The starting design is a 63-residue minibinder with three helices, modeled against an MD-2-related lipid-recognition domain-containing protein from Drosophila.

Target sequence: MNYRAWIYLIGFVTSLSVAQAKRNLTIDLANLTCILVDPSYGKELTCVVHRRRPEPMISARFKLVKTVSKFNIHFYVDIIKSDNSIIKLGNSQVDGCKYLKLMYNDNMYGKLYKRVQQHSNLPKKCPIPGNKLFEIRNYTVQADDYPPAVPEFTFRLTLKILKDDNLVAIIFFVASTIY

Starting binder: MTLEEAKEYFKEFAKTLPPEMAKQLEKMAKDLAKEVNKEGKKDADSADAYGILAVIAQFIFIF

The two are predicted to dock like this:
């Protein structure tokens, strides 16, 4: 009995130490692509993933030609299975100006949101000024932002930015959870 | 993680999103759970689906 109690205690302590190290959930950003589709609306759109550290960092830049008072975001979510087949979860759309307002005004749980703000000057509301450089600089995707015991999976997120029903830009993510 | 734990994590992150986006993401989680449950792994597959969408929701929040 003492022997078995010691084994369970040692295993529990070891599991806590390994669990702390095994909270090494890593987000691998396999692809981050930003495409300026209609240059009549934007002067610049670039993005890059820096993969040199334990967790990837994202940098992005954009500049509009003119002030934008109204725009829409269409987002698409796909799960990529291990055999490379795709589960398409459909799409959704949202008013872009409403999105900006809610993100900045409804910040109660916002470790992630606050962290993005610390590395960026992204617009906080509409109208979004034209001819102003907006950027994210070296934003780190941190595992602490994610629920524990998330399964390993790969997903694709596509964001389409529309103005007056015209496709202006596409932001494309492929990312994986890795332990 | 249990199905209730996964739903709670999703719900907490969904509060930081526009309500219409949160609703659509929850629909996507349910659709994913149905797709995975076709293979007969019920509650664990549903918990995984909500966990997956909670991760994806955080990426939407970045942009």

The binder's third helix and tail lie along a largely hydrophobic surface that includes target F75, Y146, F153, F155 and F173. Its second helix runs across the target strands carrying V77, L89 and S92, and binder E20 forms a salt bridge with target K98. Its first helix meets target Y109 and P147.

All structures here are models, so read every effect on binding as a prediction, not a measurement. Each mutant makes one change to the running best, which is initially the starting design.

## Mutant 1

Problem: Binder V55, in the third helix, rests against target Y146, V150 and F153. How does V to W at position 55 affect recognition of the target?

Solution: Predicted recognition is essentially the same, so valine stays. Tryptophan also reaches target I27, P147, F155 and T177, hydrogen-bonding to the P147 backbone. Binder Q58 loses its hydrogen bond to target D145, which may offset these gains.

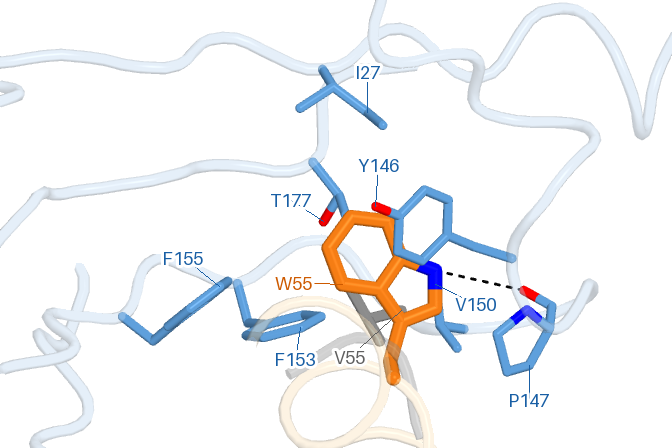
V to W at position 55, with the old side chain gray, the new one orange, and target residues including Y146, P147 and F153 blue. These views use one predicted model apiece and draw its polar contacts as dashes; only those that persist from model to model count as bonds in the text.

## Mutant 2

Problem: Binder I60, in the third helix, touches target F75 and L157, and its backbone hydrogen-bonds to target Y99. Is I to E at position 60 bad news for binding?

Solution: Yes, the prediction is bad news. The mutant cannot be placed reliably, probably because burying a negative charge among hydrophobic side chains is costly.

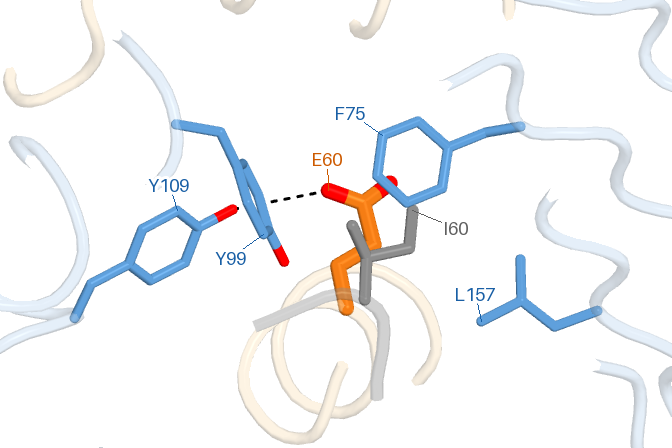
I to E at position 60, with target F75, Y99 and L157.

## Mutant 3

Problem: Binder Y9, in the first helix, leans on target P147. Is Y to F at position 9 an improvement over the running best?

Solution: No, it is a predicted step backward, and the modeled arrangement is uncertain. Only a hydroxyl is removed, and tyrosine's contacts do not explain why it matters.

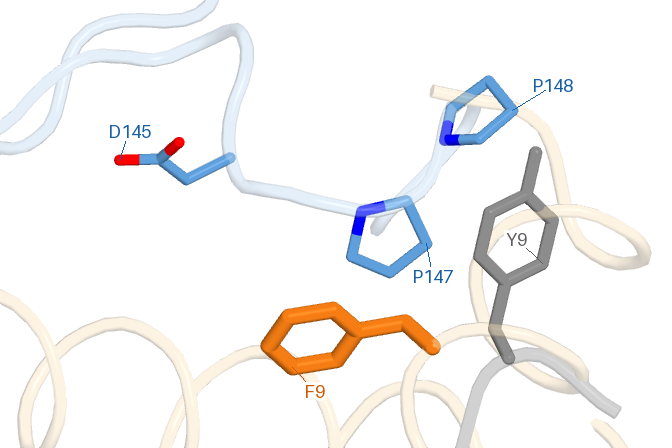
Y to F at position 9, laid onto the earlier design's pose, with target D145, P147 and P148.

## Mutant 4

Problem: Binder Q58, in the third helix, contacts target L112, D145 and Y146 and hydrogen-bonds to the D145 backbone. What does Q to I at position 58 do to recognition?

Solution: Computed recognition looks much the same, and glutamine stays. Isoleucine keeps those neighbors without the bond, while binder F59 loses target V141. Hydrophobic packing may compensate for the missing polar contact.

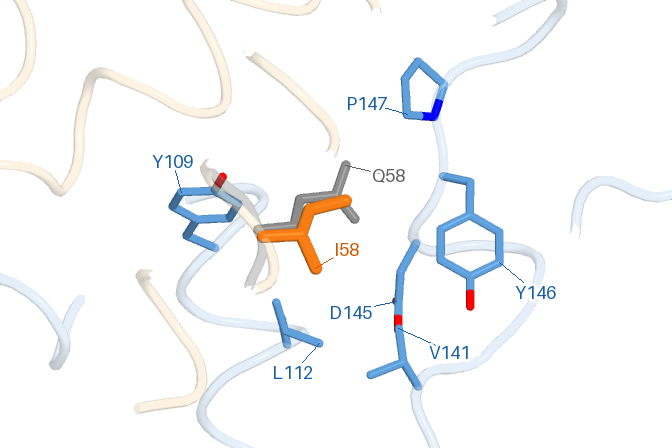
Q to I at position 58, with target L112, D145 and Y146.

## Mutant 5

Problem: Binder L53, in the third helix, only grazes target L89. Is L to W at position 53 bad news for binding?

Solution: Yes, binding is predicted to worsen. No dependable complex emerges, perhaps because the large ring disturbs packing within the binder or against the target.

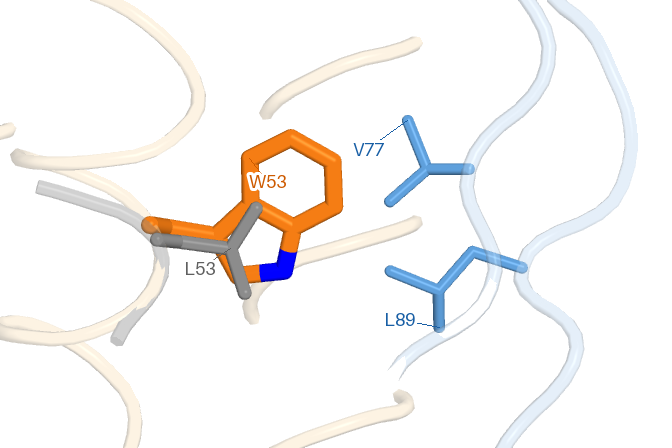
L to W at position 53, with target V77 and L89.

## Mutant 6

Problem: Binder K15, in the first helix, lies against target Y109. Does K to L at position 15 improve on the running best?

Solution: No, it is predicted to be on par, so lysine stays. Leucine hardly reaches target Y109, but binder E12 now contacts that ring, possibly making up the difference.

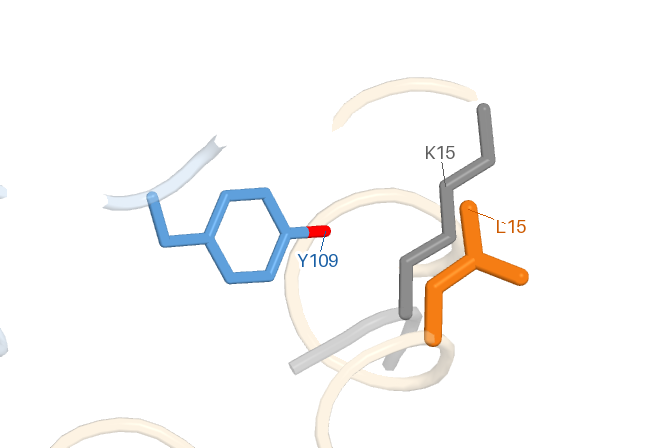
K to L at position 15, with target Y109.

## Mutant 7

Problem: Binder I52, in the third helix, sits against target P151 and F153. How does recognition respond to I to W at position 52?

Solution: Predicted recognition suffers. The binder's placement becomes uncertain, suggesting that tryptophan is too bulky for the space isoleucine fills.

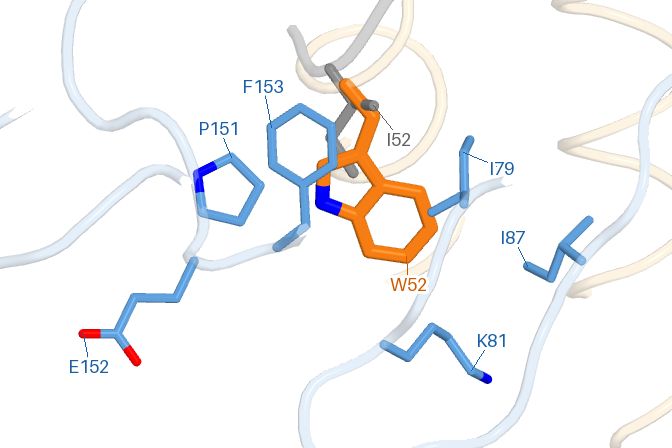
I to W at position 52, with target I79, P151 and F153.

## Mutant 8

Problem: Binder A54, in the third helix, just brushes target P147. Is A to M at position 54 bad news for binding?

Solution: No, the prediction is neither good nor bad, and alanine stays. Methionine makes fuller contact with target P147, but the salt bridge from binder E20 to target K98 disappears, perhaps canceling any benefit.

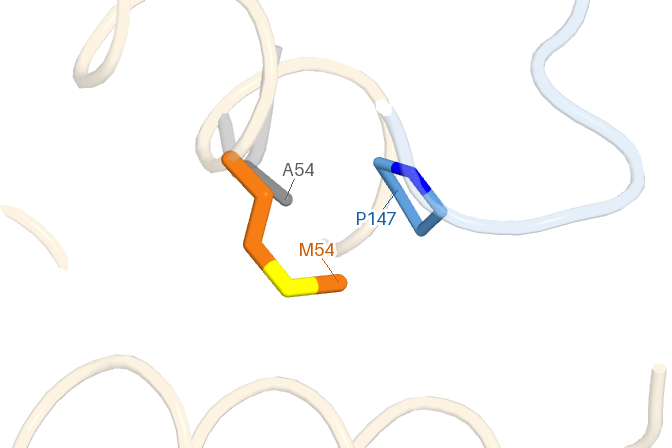
A to M at position 54, with target P147.

## Mutant 9

Problem: Binder V55 faces target Y146, V150 and F153. Is V to D at position 55 an improvement?

Solution: No, it is a computed step backward, with no trustworthy placement. Since tryptophan is tolerated here, the likely trouble is aspartate's charge in a nonpolar patch.

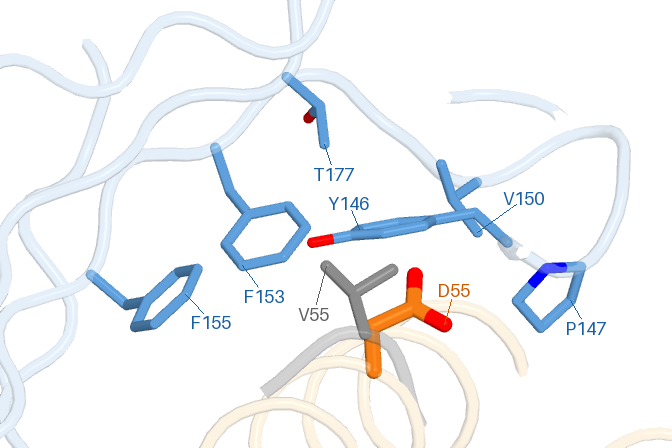
V to D at position 55, with target Y146, V150 and F153.

## Mutant 10

Problem: Binder I60 contacts target F75 and L157, with its backbone bonded to target Y99. What is the effect of I to L at position 60 on recognition?

Solution: Predicted recognition improves, and this mutant becomes the running best. Leucine keeps target L157 and the Y99 bond, though not F75. Binder M1, F13 and A54 gain contacts with target P148, D145 and P147 respectively, while binder Q58 loses its hydrogen bond. Moving the side chain's branch away from the backbone may let the helix settle better while staying hydrophobic.

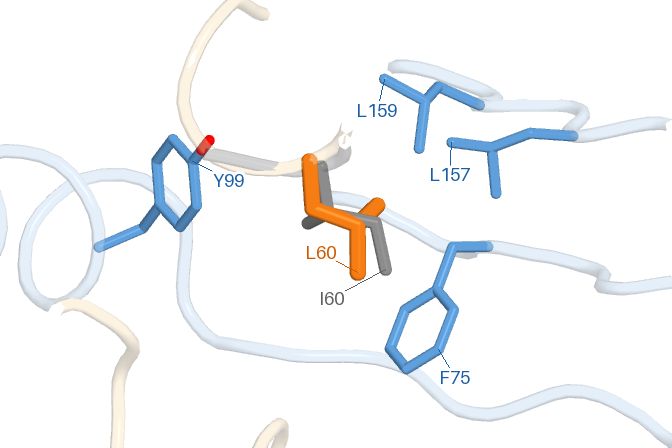
I to L at position 60, with target F75, Y99 and L157.

## Mutant 11

Problem: Binder F63, at the tail, now nestles among target L32, I58, I171 and F173. Is F to W at position 63 bad news for binding?

Solution: No, it is neither good nor bad in the prediction, so phenylalanine stays. Tryptophan trades target L32 and I58 for A60, I136 and L159, with mixed gains and losses elsewhere. The pocket seems to accept either aromatic ring.

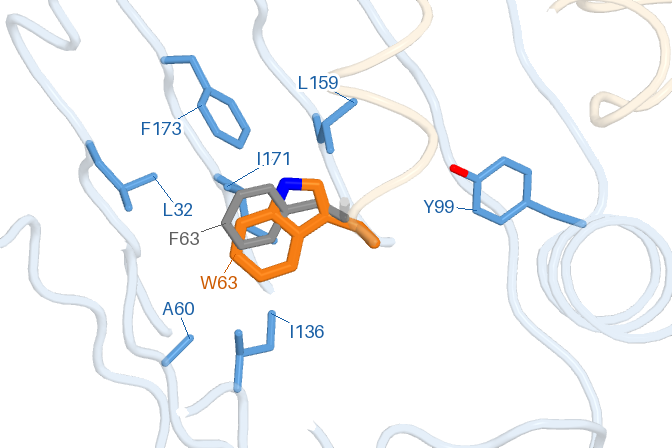
F to W at position 63, with target I136, L159, I171 and F173.

## Mutant 12

Problem: Binder D48, early in the third helix, touches target P151. Does D to S at position 48 improve on the running best?

Solution: No, predicted binding takes a step backward. Serine still touches target P151, but binder F13 loses target D145. Aspartate's charge may stabilize the start of the helix, though the contacts give no clear explanation.

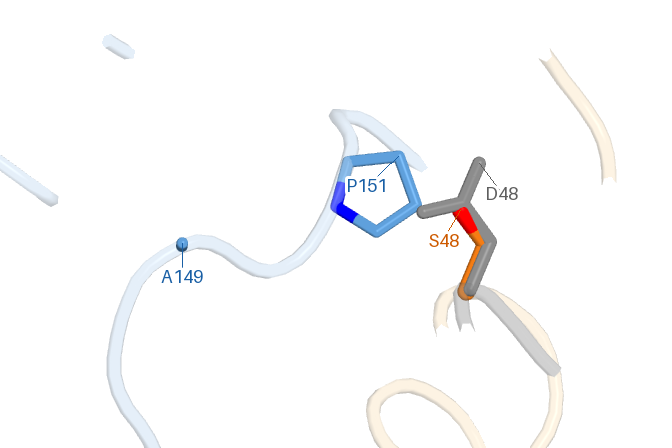
D to S at position 48, with target A149 and P151.

## Mutant 13

Problem: Binder F61, late in the third helix, presses against target M103 and L112. How does F to K at position 61 affect recognition?

Solution: Recognition is predicted to improve, and lysine joins binder L60 in the running best. It only skims target Y99, M103 and L112. Binder Q58 regains its bond to target D145, and binder M28 and F59 gain target G90 and Y146 respectively, while binder M1, Y9 and F13 lose some contact. Replacing a rigid ring with a flexible, water-friendly side chain may let neighboring residues seat better.

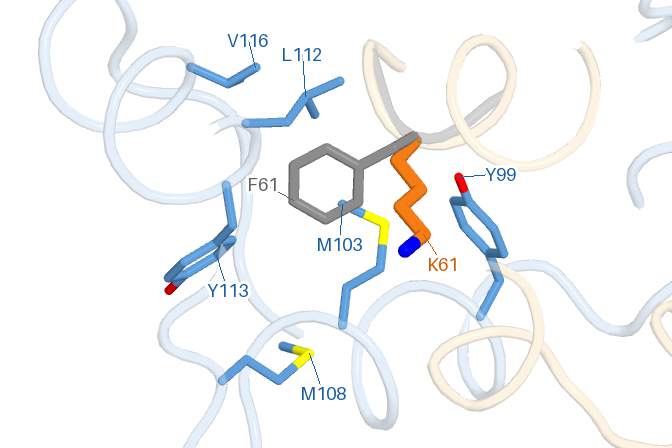
F to K at position 61, with target Y99, M103 and L112.

## Mutant 14

Problem: Binder I56, in the third helix, fits against target V77, F153 and F155. Is I to L at position 56 bad news for binding?

Solution: Yes, it is bad news for modeled binding. Leucine retains only target F155. The two side chains are equal in size, so isoleucine's branching probably lets it span this patch.

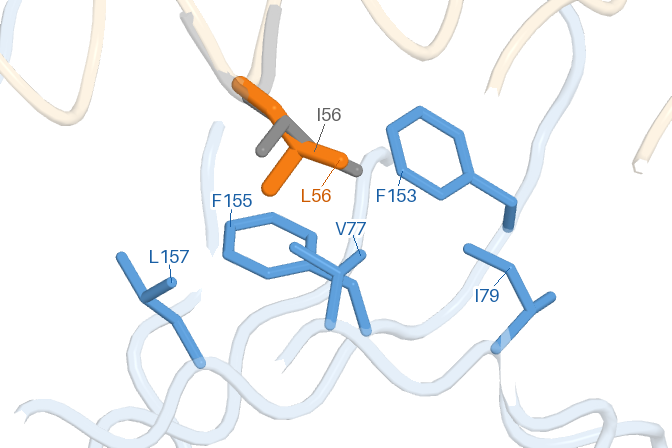
I to L at position 56, with target V77, F153 and F155.

## Mutant 15

Problem: Binder K61 makes only glancing contact with target Y99, M103 and L112. Is K to M at position 61 an improvement?

Solution: No, it is a predicted step backward. Methionine and binder F13 both settle against target L112, and binder Q58 adds packing against target D145, so the contacts do not explain the decline. As lysine also outranks phenylalanine, a positive charge may suit this helix end.

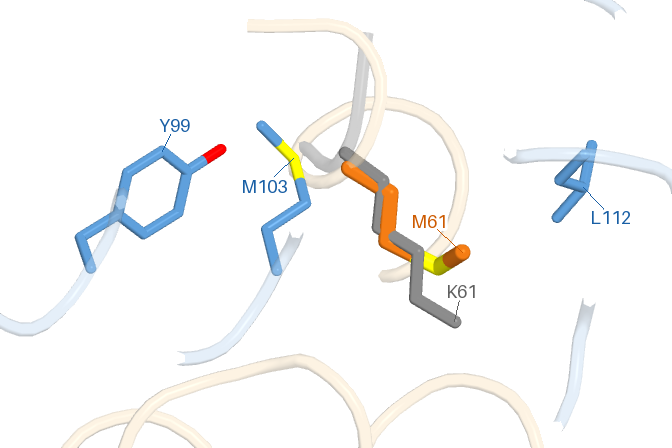
K to M at position 61, with target Y99, M103 and L112.

## Mutant 16

Problem: Binder M28, in the second helix, lies across target V77, L89, G90 and N91. What does M to R at position 28 do to recognition?

Solution: Predicted recognition suffers greatly. Arginine contacts target L89 and hydrogen-bonds to its backbone but gives up the other neighbors. Binder E20 loses its salt bridge, and binder M21 and L25 lose target Y99 and F75 respectively. Accommodating the charge probably displaces much of the helix.

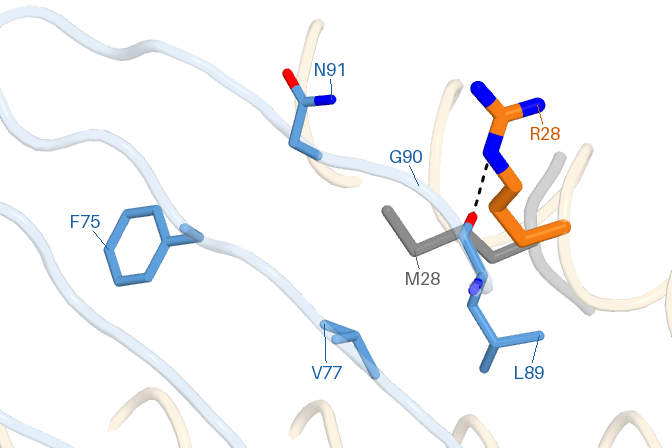
M to R at position 28, with target V77, L89, G90 and N91.

## Mutant 17

Problem: Binder I56 spans target V77, F153 and F155. Is I to Y at position 56 bad news for binding?

Solution: Yes, the prediction is very bad news, and no reliable complex results. Where even leucine fares worse, a large ring with a polar tip probably cannot fit.

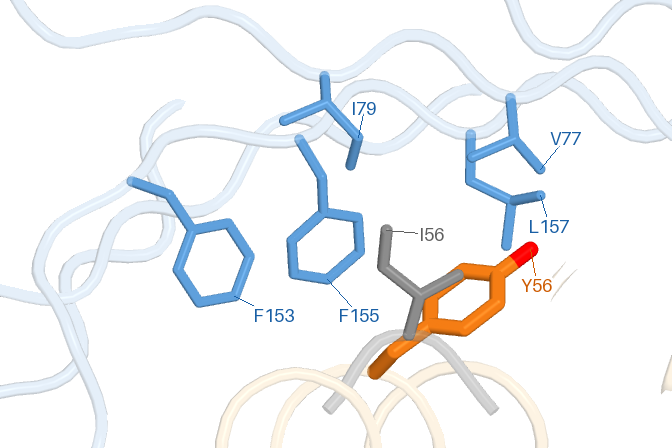
I to Y at position 56, with target V77, F153 and F155.

## Mutant 18

Problem: Binder Q24, in the second helix, touches target S92. Does Q to N at position 24 improve on the running best?

Solution: Yes, it is a predicted improvement and is carried forward. Asparagine keeps the contact and adds a hydrogen bond to target S92, while binder F63 gains target I58. The shorter side chain likely holds its amide at a better bonding distance.

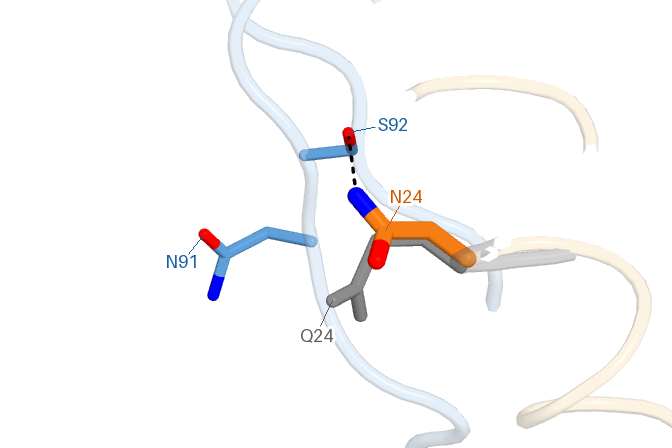
Q to N at position 24, with target N91 and S92.

## What the target wants

The overall best design: MTLEEAKEYFKEFAKTLPPEMAKNLEKMAKDLAKEVNKEGKKDADSADAYGILAVIAQFLKIF

It combines I to L at position 60, F to K at position 61 and Q to N at position 24. Its predicted binding ranks far above that of the start, and its interface is modeled with confidence.

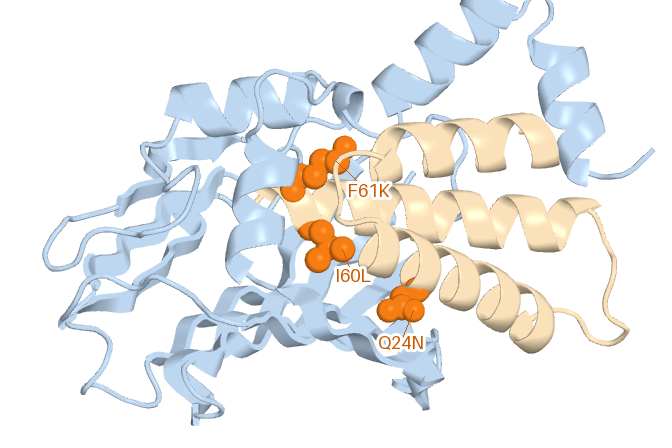
The whole final complex, with the target pale blue, the binder pale orange, and side chains that differ from the start as orange spheres.

The predictions favor a well-fitted hydrophobic face on the binder's third helix and tail: I52, V55, I56, F59, L60 and F63, although F59 is never varied. Shape matters, with isoleucine preferred at position 56 and leucine at 60. Positions 55 and 63 accept tryptophan without benefit, so extra contact alone is no guarantee of improvement.

On the binder's second helix, the predictions favor methionine at 28 against the target's strands and asparagine at 24 beside target S92. Around this core, they favor tyrosine at binder position 9, aspartate at 48 and lysine at 61. They disfavor acidic residues at 55 and 60, arginine at 28, bulky aromatics at 52, 53 and 56, and phenylalanine or methionine at 61.